The target is an FeS cluster biogenesis domain-containing protein from Micrococcales.

Target sequence: MLTLTENASTAVRDLTSRAGLPDSGGLRIAESEQQLGSFELALVPEAVPGDEVIDSSGATVFVSQQTSTLLSDLTLDADPSATGSPGFTLAPQQG

Starting binder: GLEIEFDDDNTLRAQFSDGITAKLRYDEDLGPLYIVRFDPSNEDDDKLISDAFDFLIDNLDIFKKYISQ

The predicted pose of the binder on its target:
């Protein structure tokens, strides 16, 4: 199952708030159909039917059903360093 | 520089790097969607993802004018 760091949970909450999303909204992760090996991150107001829903410290992340296995070994992190928006990373587990 | 395009299917696109593409798209059921595509093999590009979302959020007004007119 995809995991979130505390920094990632904070960043997701911040982005969903800034985008004006309802409480049912969150960050959606799906494998790109146009470019193999790439992912799409989307700010959406609700889950797509069939999505895996991950709730971490008040942050909500959706993972498309097709992508769930690919993310099961990953951690979403966010770098709080910049003066602007946080930098998101997906870090694979040692494999 | 930053390349910005408006497509026929009500989409704003901006290219931030070879591996980072930002899209702002209108969905009939969900409204405006903020979408960033990235390649996880590009470690340096991970920091651009947040910049891409910030760009999309800041340009929502321009996008709304495009799709409504």
């Amino acid at each position: 199952m995809l995991t979130l760091t505390e920094n990632a949970s904070t960043a997701v909450r911040d982005l969903t708030s800034r985008a004006g999303l309802p409480d049912s909204g969150g960050l959606r992760i799906a494998e790109s159909e146009q470019q193999l090996g790439s992912f799409e991150l989307a700010l959406v107001p609700e889950a797509v039917p069939g999505d895996e829903v991950i709730d971490s410290s008040g942050a909500t992340v959706f993972v498309s059903q097709q992508t769930s296995t690919l993310l099961s070994d990953l951690t979403l992190d966010a770098d709080p360093s910049a003066t602007g928006s946080p930098g998101f990373t997906l870090a694979p587990q040692q494999g | 520089g930053l390349e910005i395009e408006f497509d026929d299917d009500n989409t704003l696109r901006a290219q931030f790097s070879d591996g980072i593409t930002a899209k702002l798209r209108y969905d009939e059921d969900l409204g405006p969607l903020y979408i960033v595509r990235f390649d996880p093999s590009n470690e340096d590009d991970d920091k651009l993802i947040s910049d891409a979302f910030d760009f999309l959020i800041d340009n929502l007004d321009i996008f709304k004018k495009y799709i409504s007119q």

The structures and binding effects described here were all computed; none was measured.

What is the net effect on binding when the starting design, our first current lead, is altered to give the p.Asp46Ser variant?

Prediction: no net effect. Residue 46 sits on the binder's first helix, where Asp46 rests against the target's Thr89. Ser46 keeps that contact and adds one with Gly87. The swap removes a negative charge, but nothing charged on the target was paired with it, which may be why little changes. The starting design remains the current lead, with Asp46.

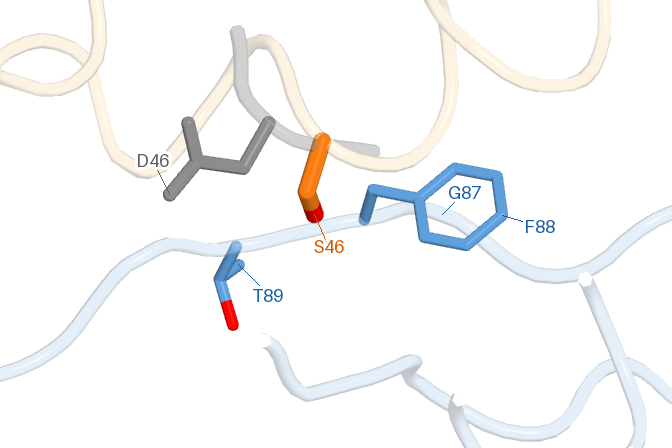
Close-up of p.Asp46Ser near target residues Gly87, Phe88 and Thr89, with the old side chain gray, the new one orange and the target blue. Throughout, dashed lines are the polar contacts of just the one model drawn; the description keeps to bonds found in a majority of the models.

Gain, loss or no change from p.Tyr34Phe + p.Asp46Ser + p.Ser50Gly?

Prediction: gain, a plain one. On the binder's fourth strand, Phe34 keeps Tyr34's contacts with target Ala19 and Leu43, including a backbone-to-backbone hydrogen bond with Leu43. On the helix, Ser46 now forms a backbone-to-backbone hydrogen bond with Phe88. Gly50 gives up Ser50's packing on Ser85 and Pro86 and its side-chain hydrogen bonds to the backbone of Pro86 and Gly87, while the binder's Asp54 picks up contact with Ser85. Losing a hydroxyl in a greasy spot may help at 34, but the round can't divide the credit. All three substitutions are carried forward.

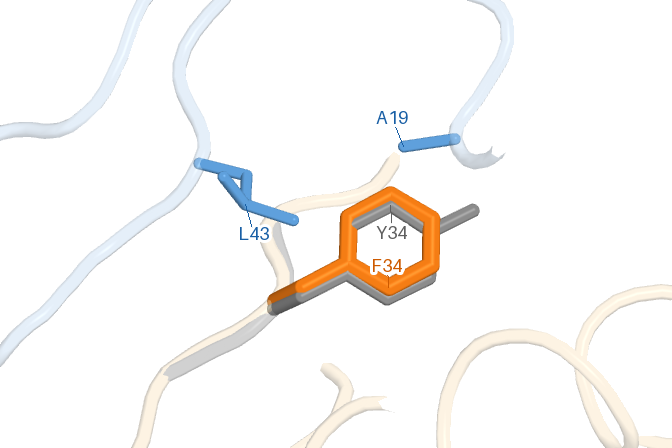
Close-up of p.Tyr34Phe beside target residues Ala19 and Leu43.

Would you expect p.Ile35Ser + p.Phe38Leu + p.Asp39Glu to destabilise the binder–target complex?

Prediction: yes, the complex is likely destabilised, and by a large margin. On strand four, Ile35 packs on target Glu40; Ser35 hydrogen-bonds to it instead and touches Ala42. Leu38 keeps Phe38's backbone pairing with Phe39 and its contact with Leu41, but no longer reaches Leu90. In the loop that follows, residue 39 makes only marginal contact either way. The binder's Arg37 also loses Ser32 and Ser38. A smaller, non-aromatic side chain at 38 probably covers less greasy surface, though the three effects can't be separated. None is kept.

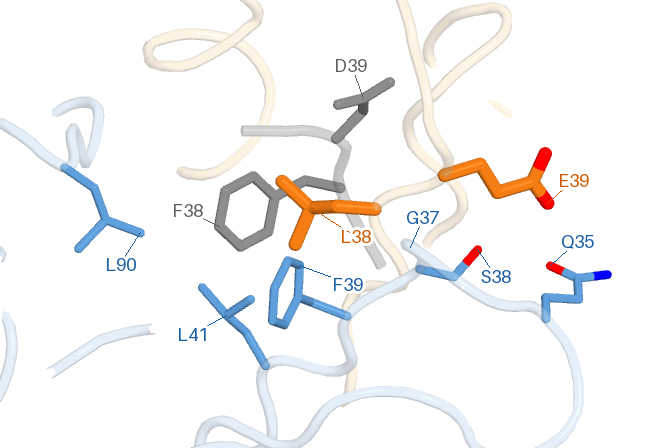
Close-up of p.Phe38Leu and p.Asp39Glu near target residues Gln35, Gly37, Ser38, Phe39, Leu41 and Leu90.

So if I introduce p.Phe34Thr + p.Arg37Asn + p.Ile57Tyr, does binding go down?

Prediction: yes, it drops sharply. In the current lead, Phe34 packs on target Ala19 and Leu43, Arg37 packs on Ser32, Ser38 and Glu40 and hydrogen-bonds to Gln34, and Ile57, on the helix, packs on Arg18 and Ala19. The model can't place the triple variant reliably, so there are no new contacts to read. One plausible factor is that Asn37 lacks the positive charge Arg37 holds near Glu40. The lead is unchanged.

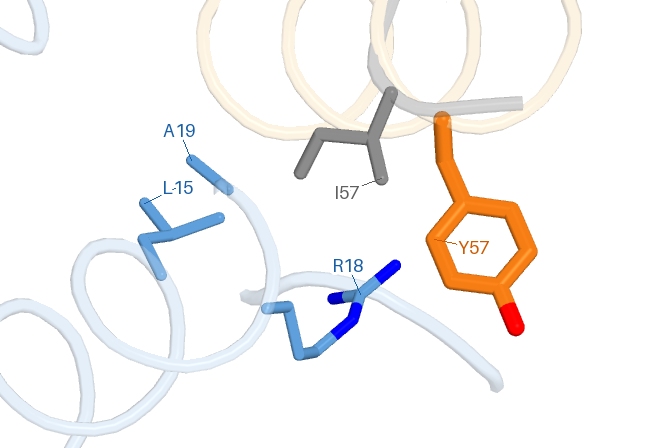
Close-up of p.Ile57Tyr, laid onto the earlier design's pose, near target residues Leu15, Arg18 and Ala19.

Is p.Phe34Tyr + p.Ser46Leu + p.Gly50Ala likely to be harmful to binding?

Prediction: yes, likely harmful. Tyr34 makes the same contacts with Ala19 and Leu43 as Phe34. Leu46 loses the backbone hydrogen bond with Phe88 and only grazes Phe88 and Leu90. Ala50 gains packing on Ser85, Pro86 and Phe88, yet the binder's Asp54 loses its contact with Ser85 and its hydrogen bond to that residue's backbone. Those lost polar contacts may outweigh the added packing, with blame shared among the three. Phe34, Ser46 and Gly50 stay.

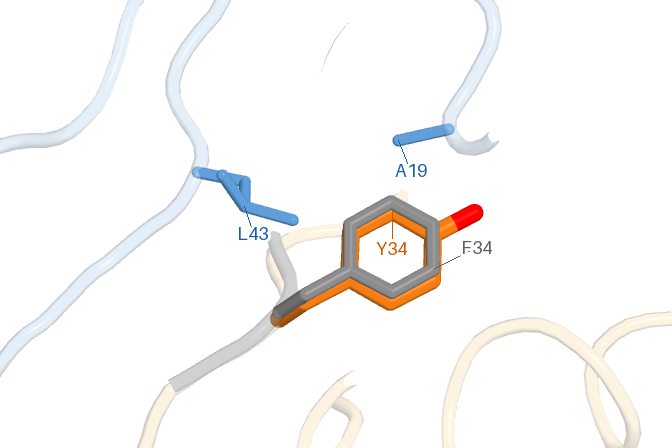
Close-up of p.Phe34Tyr beside target residues Ala19 and Leu43.

What is the net effect on binding when the current lead is altered to give the p.Lys47Asn + p.Ile49Trp + p.Phe53Trp variant?

Prediction: a large net loss. All three residues lie on the helix. Lys47 packs on target Ala82, and Asn47 has no lasting contact. Trp49 keeps Ile49's contact with Phe88 and adds Leu41 and Gly87. Trp53 keeps Phe53's contacts with Leu15, Leu41 and Leu43 and adds Leu27. On paper the tryptophans touch more, so contacts alone don't explain the result; two bulkier side chains may simply be hard to accommodate. None is adopted.

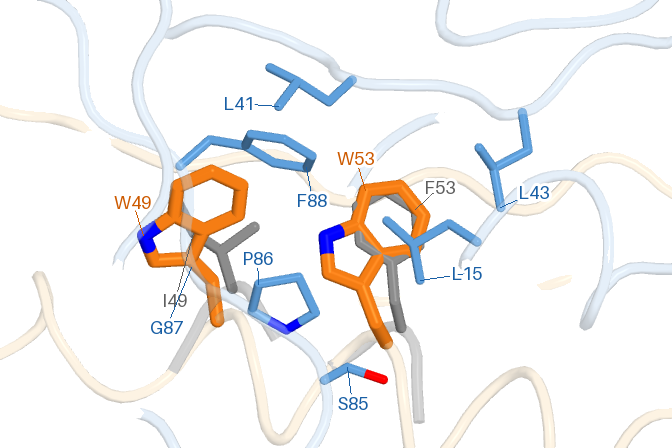
Close-up of p.Phe53Trp and p.Ile49Trp near target residues Leu15, Leu41, Leu43, Ser85, Pro86, Gly87 and Phe88.

Gain, loss or no change from p.Leu2Pro?

Prediction: gain, a plain one. Residue 2 lies in a loop at the start of the binder and has no steady target contact before or after. The interface offers no explanation. As a lone substitution, though, it owns the result, and Pro2 joins Phe34, Ser46 and Gly50 in the current lead.

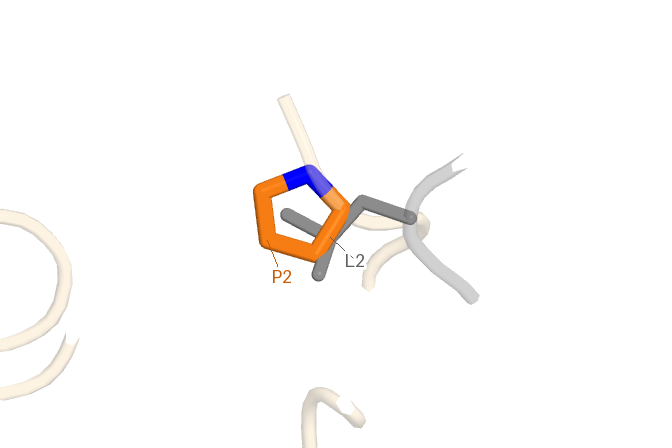
Close-up of p.Leu2Pro, with no target residue close enough to be drawn.

Would you expect p.Val36Thr to destabilise the binder–target complex?

Prediction: yes, the complex is likely destabilised. Position 36 is on strand four, and its backbone-to-backbone hydrogen bond with target Leu41 survives the change. Around it, Arg37 loses packing on Ser32 and Glu40, and Phe38 trades Phe39 for Thr89. Threonine is close to valine in size but more polar, which may suit this strand less well. Val36 stays.

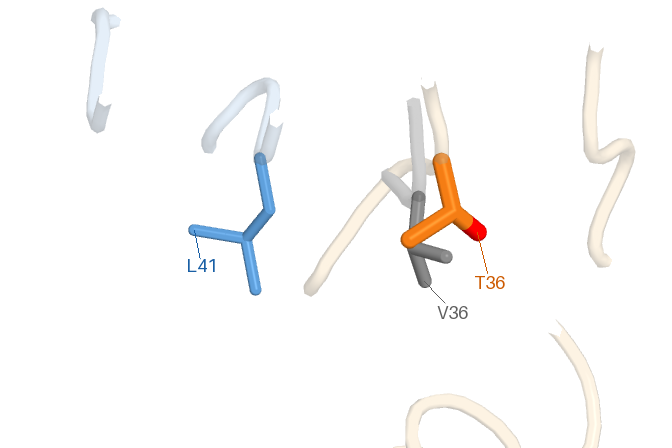
Close-up of p.Val36Thr beside target residue Leu41.

So if I introduce p.Asn10Asp + p.Asn42Gln + p.Asp45Tyr, does binding go down?

Prediction: no, it holds steady. Residues 10 and 42 have no steady target contact in either version. Asp45, at the start of the helix, has none either, but Tyr45 packs on Thr89 and its side chain hydrogen-bonds to the backbone of Leu90. Those extra contacts bring no predicted benefit, and the contacts don't say why. The lead keeps its original residues.

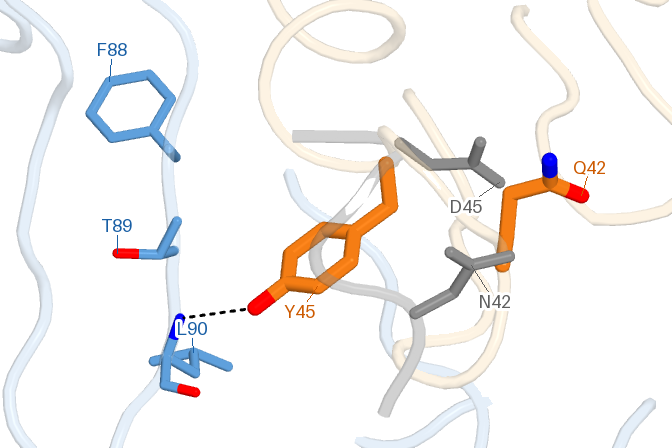
Close-up of p.Asp45Tyr and p.Asn42Gln near target residues Phe88, Thr89 and Leu90.

Is p.Leu30Arg likely to be harmful to binding?

Prediction: no, likely neutral. Leu30, at the start of strand four, packs on target Pro45 and Glu46. Arg30 keeps Pro45 but not the packing on Glu46. Swapping a greasy side chain for a charged one costs little here, perhaps because the site is already partly polar. Leu30 remains in the lead.

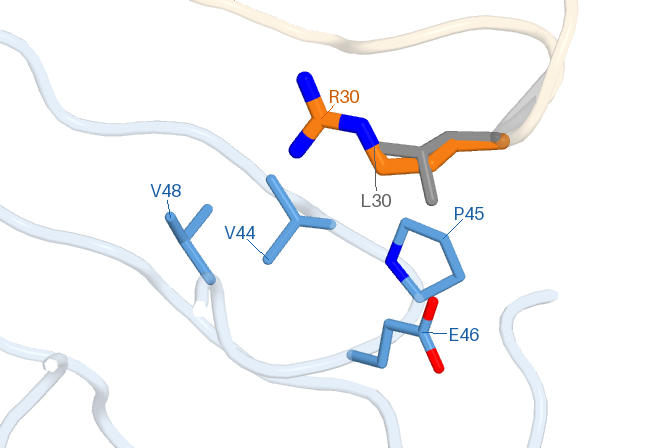
Close-up of p.Leu30Arg near target residues Val44, Pro45, Glu46 and Val48.

What is the net effect on binding when the current lead is altered to give the p.Asn42Gln variant?

Prediction: no net effect. This loop residue has no steady target contact as Asn or Gln, and both are polar and uncharged. Elsewhere, the binder's Ser46 gains a hydrogen bond to Asp79 and Ile57 gains Ala19, while Ile49 loses Phe88. Asn42 is retained.

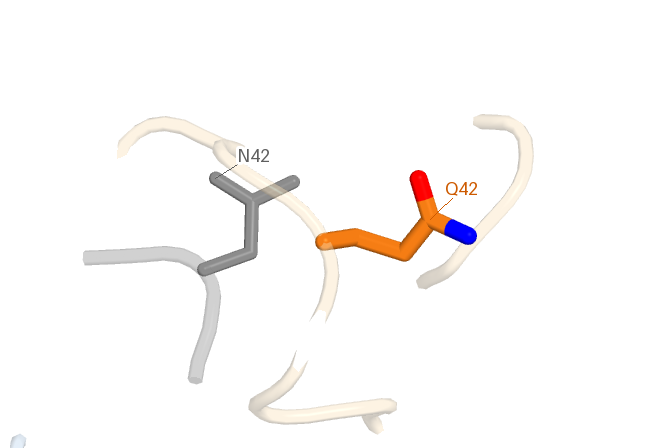
Close-up of p.Asn42Gln, with no target residue close enough to be drawn.

Gain, loss or no change from p.Leu30Arg + p.Val36Ile + p.Ile49Tyr?

Prediction: loss, a large one. The current lead has Leu30 on Pro45 and Glu46, Val36 paired through its backbone with Leu41, and Ile49 on Phe88. The variant has no reliable modelled position, so its contacts can't be compared. Since p.Leu30Arg alone looked neutral, the trouble more likely comes from the other two or from the combination. All three are dropped.

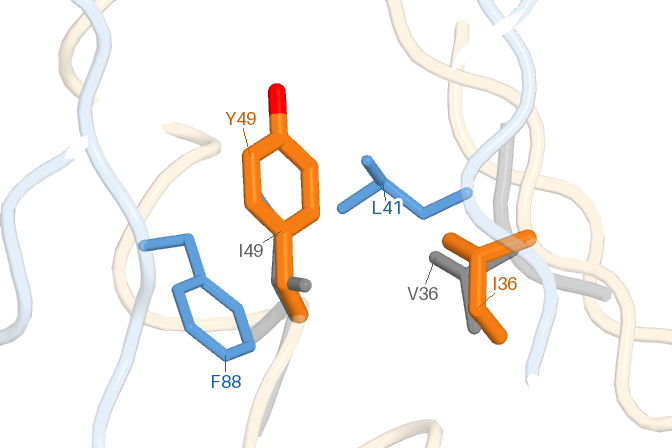
Close-up of p.Val36Ile and p.Ile49Tyr near target residues Leu41 and Phe88.

Would you expect p.Leu30Tyr + p.Phe34Tyr + p.Ser46Leu to destabilise the binder–target complex?

Prediction: yes, the complex is likely destabilised. Tyr30 keeps Pro45 and Glu46 and adds a hydrogen bond to Glu46. Tyr34 again matches Phe34's contacts. Leu46 loses Ser46's packing on Gly87 and backbone hydrogen bond with Phe88, and Asp54 loses its hydrogen bond to the backbone of Ser85. A large greasy residue at 46 may disturb the polar contacts nearby, but this round doesn't isolate it. The lead stands.

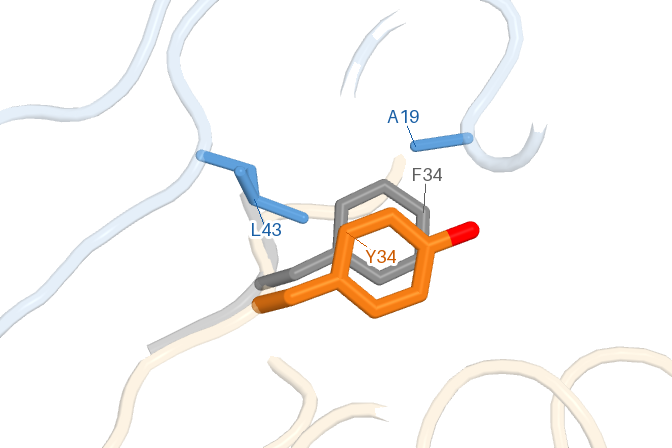
Close-up of p.Phe34Tyr, from the variant that also carries Tyr30 and Leu46, beside target residues Ala19 and Leu43.

So if I introduce p.Phe34Glu + p.Pro40Asp + p.Phe53Arg, does binding go down?

Prediction: yes, it drops a long way. Phe34 sits on Ala19 and Leu43, Pro40 on Phe39 and Leu90, and Phe53 on Leu15, Leu41 and Leu43. Again the variant can't be placed with confidence. Putting three charged side chains against largely greasy surface is a likely cause, without showing which matters most. None is carried forward.

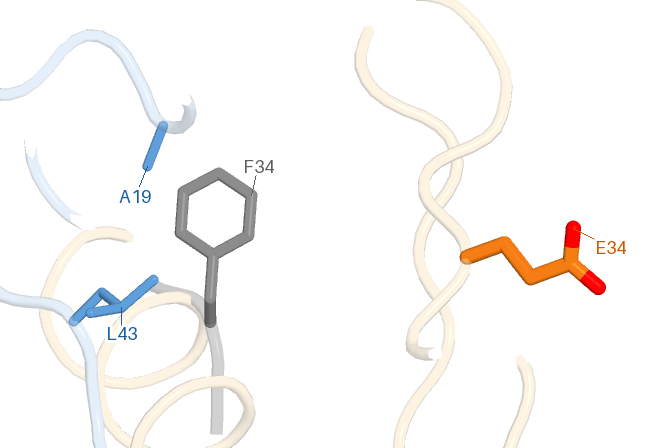
Close-up of p.Phe34Glu, laid onto the earlier design's pose, beside target residues Ala19 and Leu43.

Is p.Leu30Tyr + p.Arg37Trp + p.Ile57Val likely to be harmful to binding?

Prediction: yes, likely very harmful. Tyr30 keeps Leu30's contacts with Pro45 and Glu46. Trp37 still packs on Ser38 and Glu40 and now on Gln35, but loses Ser32 and Arg37's hydrogen bonds to Gln34 and Gln35. Val57 is shorter and only just meets Arg18. Losing the positive charge and hydrogen bonds at 37 is a reasonable suspect, though not an isolated one. Leu30, Arg37 and Ile57 stay.

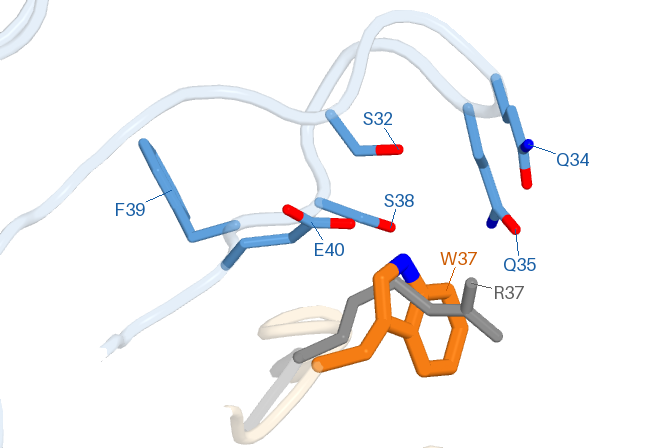
Close-up of p.Arg37Trp near target residues Ser32, Gln34, Gln35, Ser38, Phe39 and Glu40.

What is the net effect on binding when the current lead is altered to give the p.Phe34Trp variant?

Prediction: no net effect. Trp34 keeps the contacts with Ala19 and Leu43, backbone hydrogen bond included, and also reaches Leu21. Both side chains are large and aromatic, which may be why they score alike. Phe34 is kept.

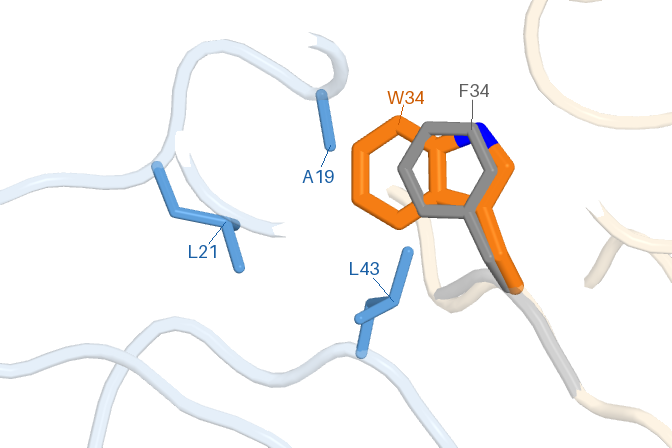
Close-up of p.Phe34Trp near target residues Ala19, Leu21 and Leu43.

The best design overall is therefore the starting binder with p.Leu2Pro + p.Tyr34Phe + p.Asp46Ser + p.Ser50Gly, predicted to bind far better than the start.

Final binder: GPEIEFDDDNTLRAQFSDGITAKLRYDEDLGPLFIVRFDPSNEDDSKLIGDAFDFLIDNLDIFKKYISQ

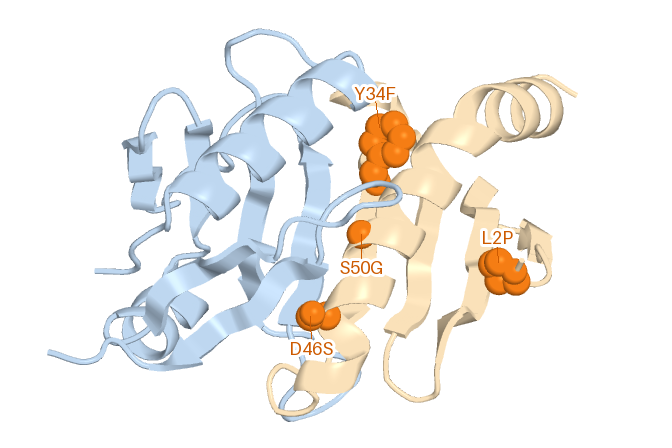
The whole final complex, with the target pale blue, the binder pale orange and the side chains that differ from the start shown as orange spheres.

What does this target want from a binder? The predictions favor a strand-and-helix surface that is greasy at its center and polar in selected places. On strand four, position 34 suits a large aromatic side chain against Ala19 and Leu43: Phe and Trp look equivalent, while Thr and Glu appear only in variants that fare far worse. Val36 is better left alone, since Thr by itself is predicted to weaken binding. Phe38 is worth keeping for its reach to Leu90, and Arg37 for its hydrogen bonds to Gln34 and Gln35, though both lessons rest on combined substitutions. Position 30 is more forgiving and accepts Arg on its own.

On the helix, the predictions favor keeping Ile49 against Phe88 and Phe53 against Leu15, Leu41 and Leu43; bulkier or charged replacements there occur only in losing combinations. Position 46 seems to suit a small polar residue, as both variants with Leu fare worse, again alongside other changes. Asp54, never altered, forms a salt bridge with the target's Arg18 and hydrogen-bonds to Ser85, so it is a sensible residue to preserve. Finally, more contacts do not guarantee a better prediction, and Pro2 is a reminder that a helpful substitution can lie away from the interface.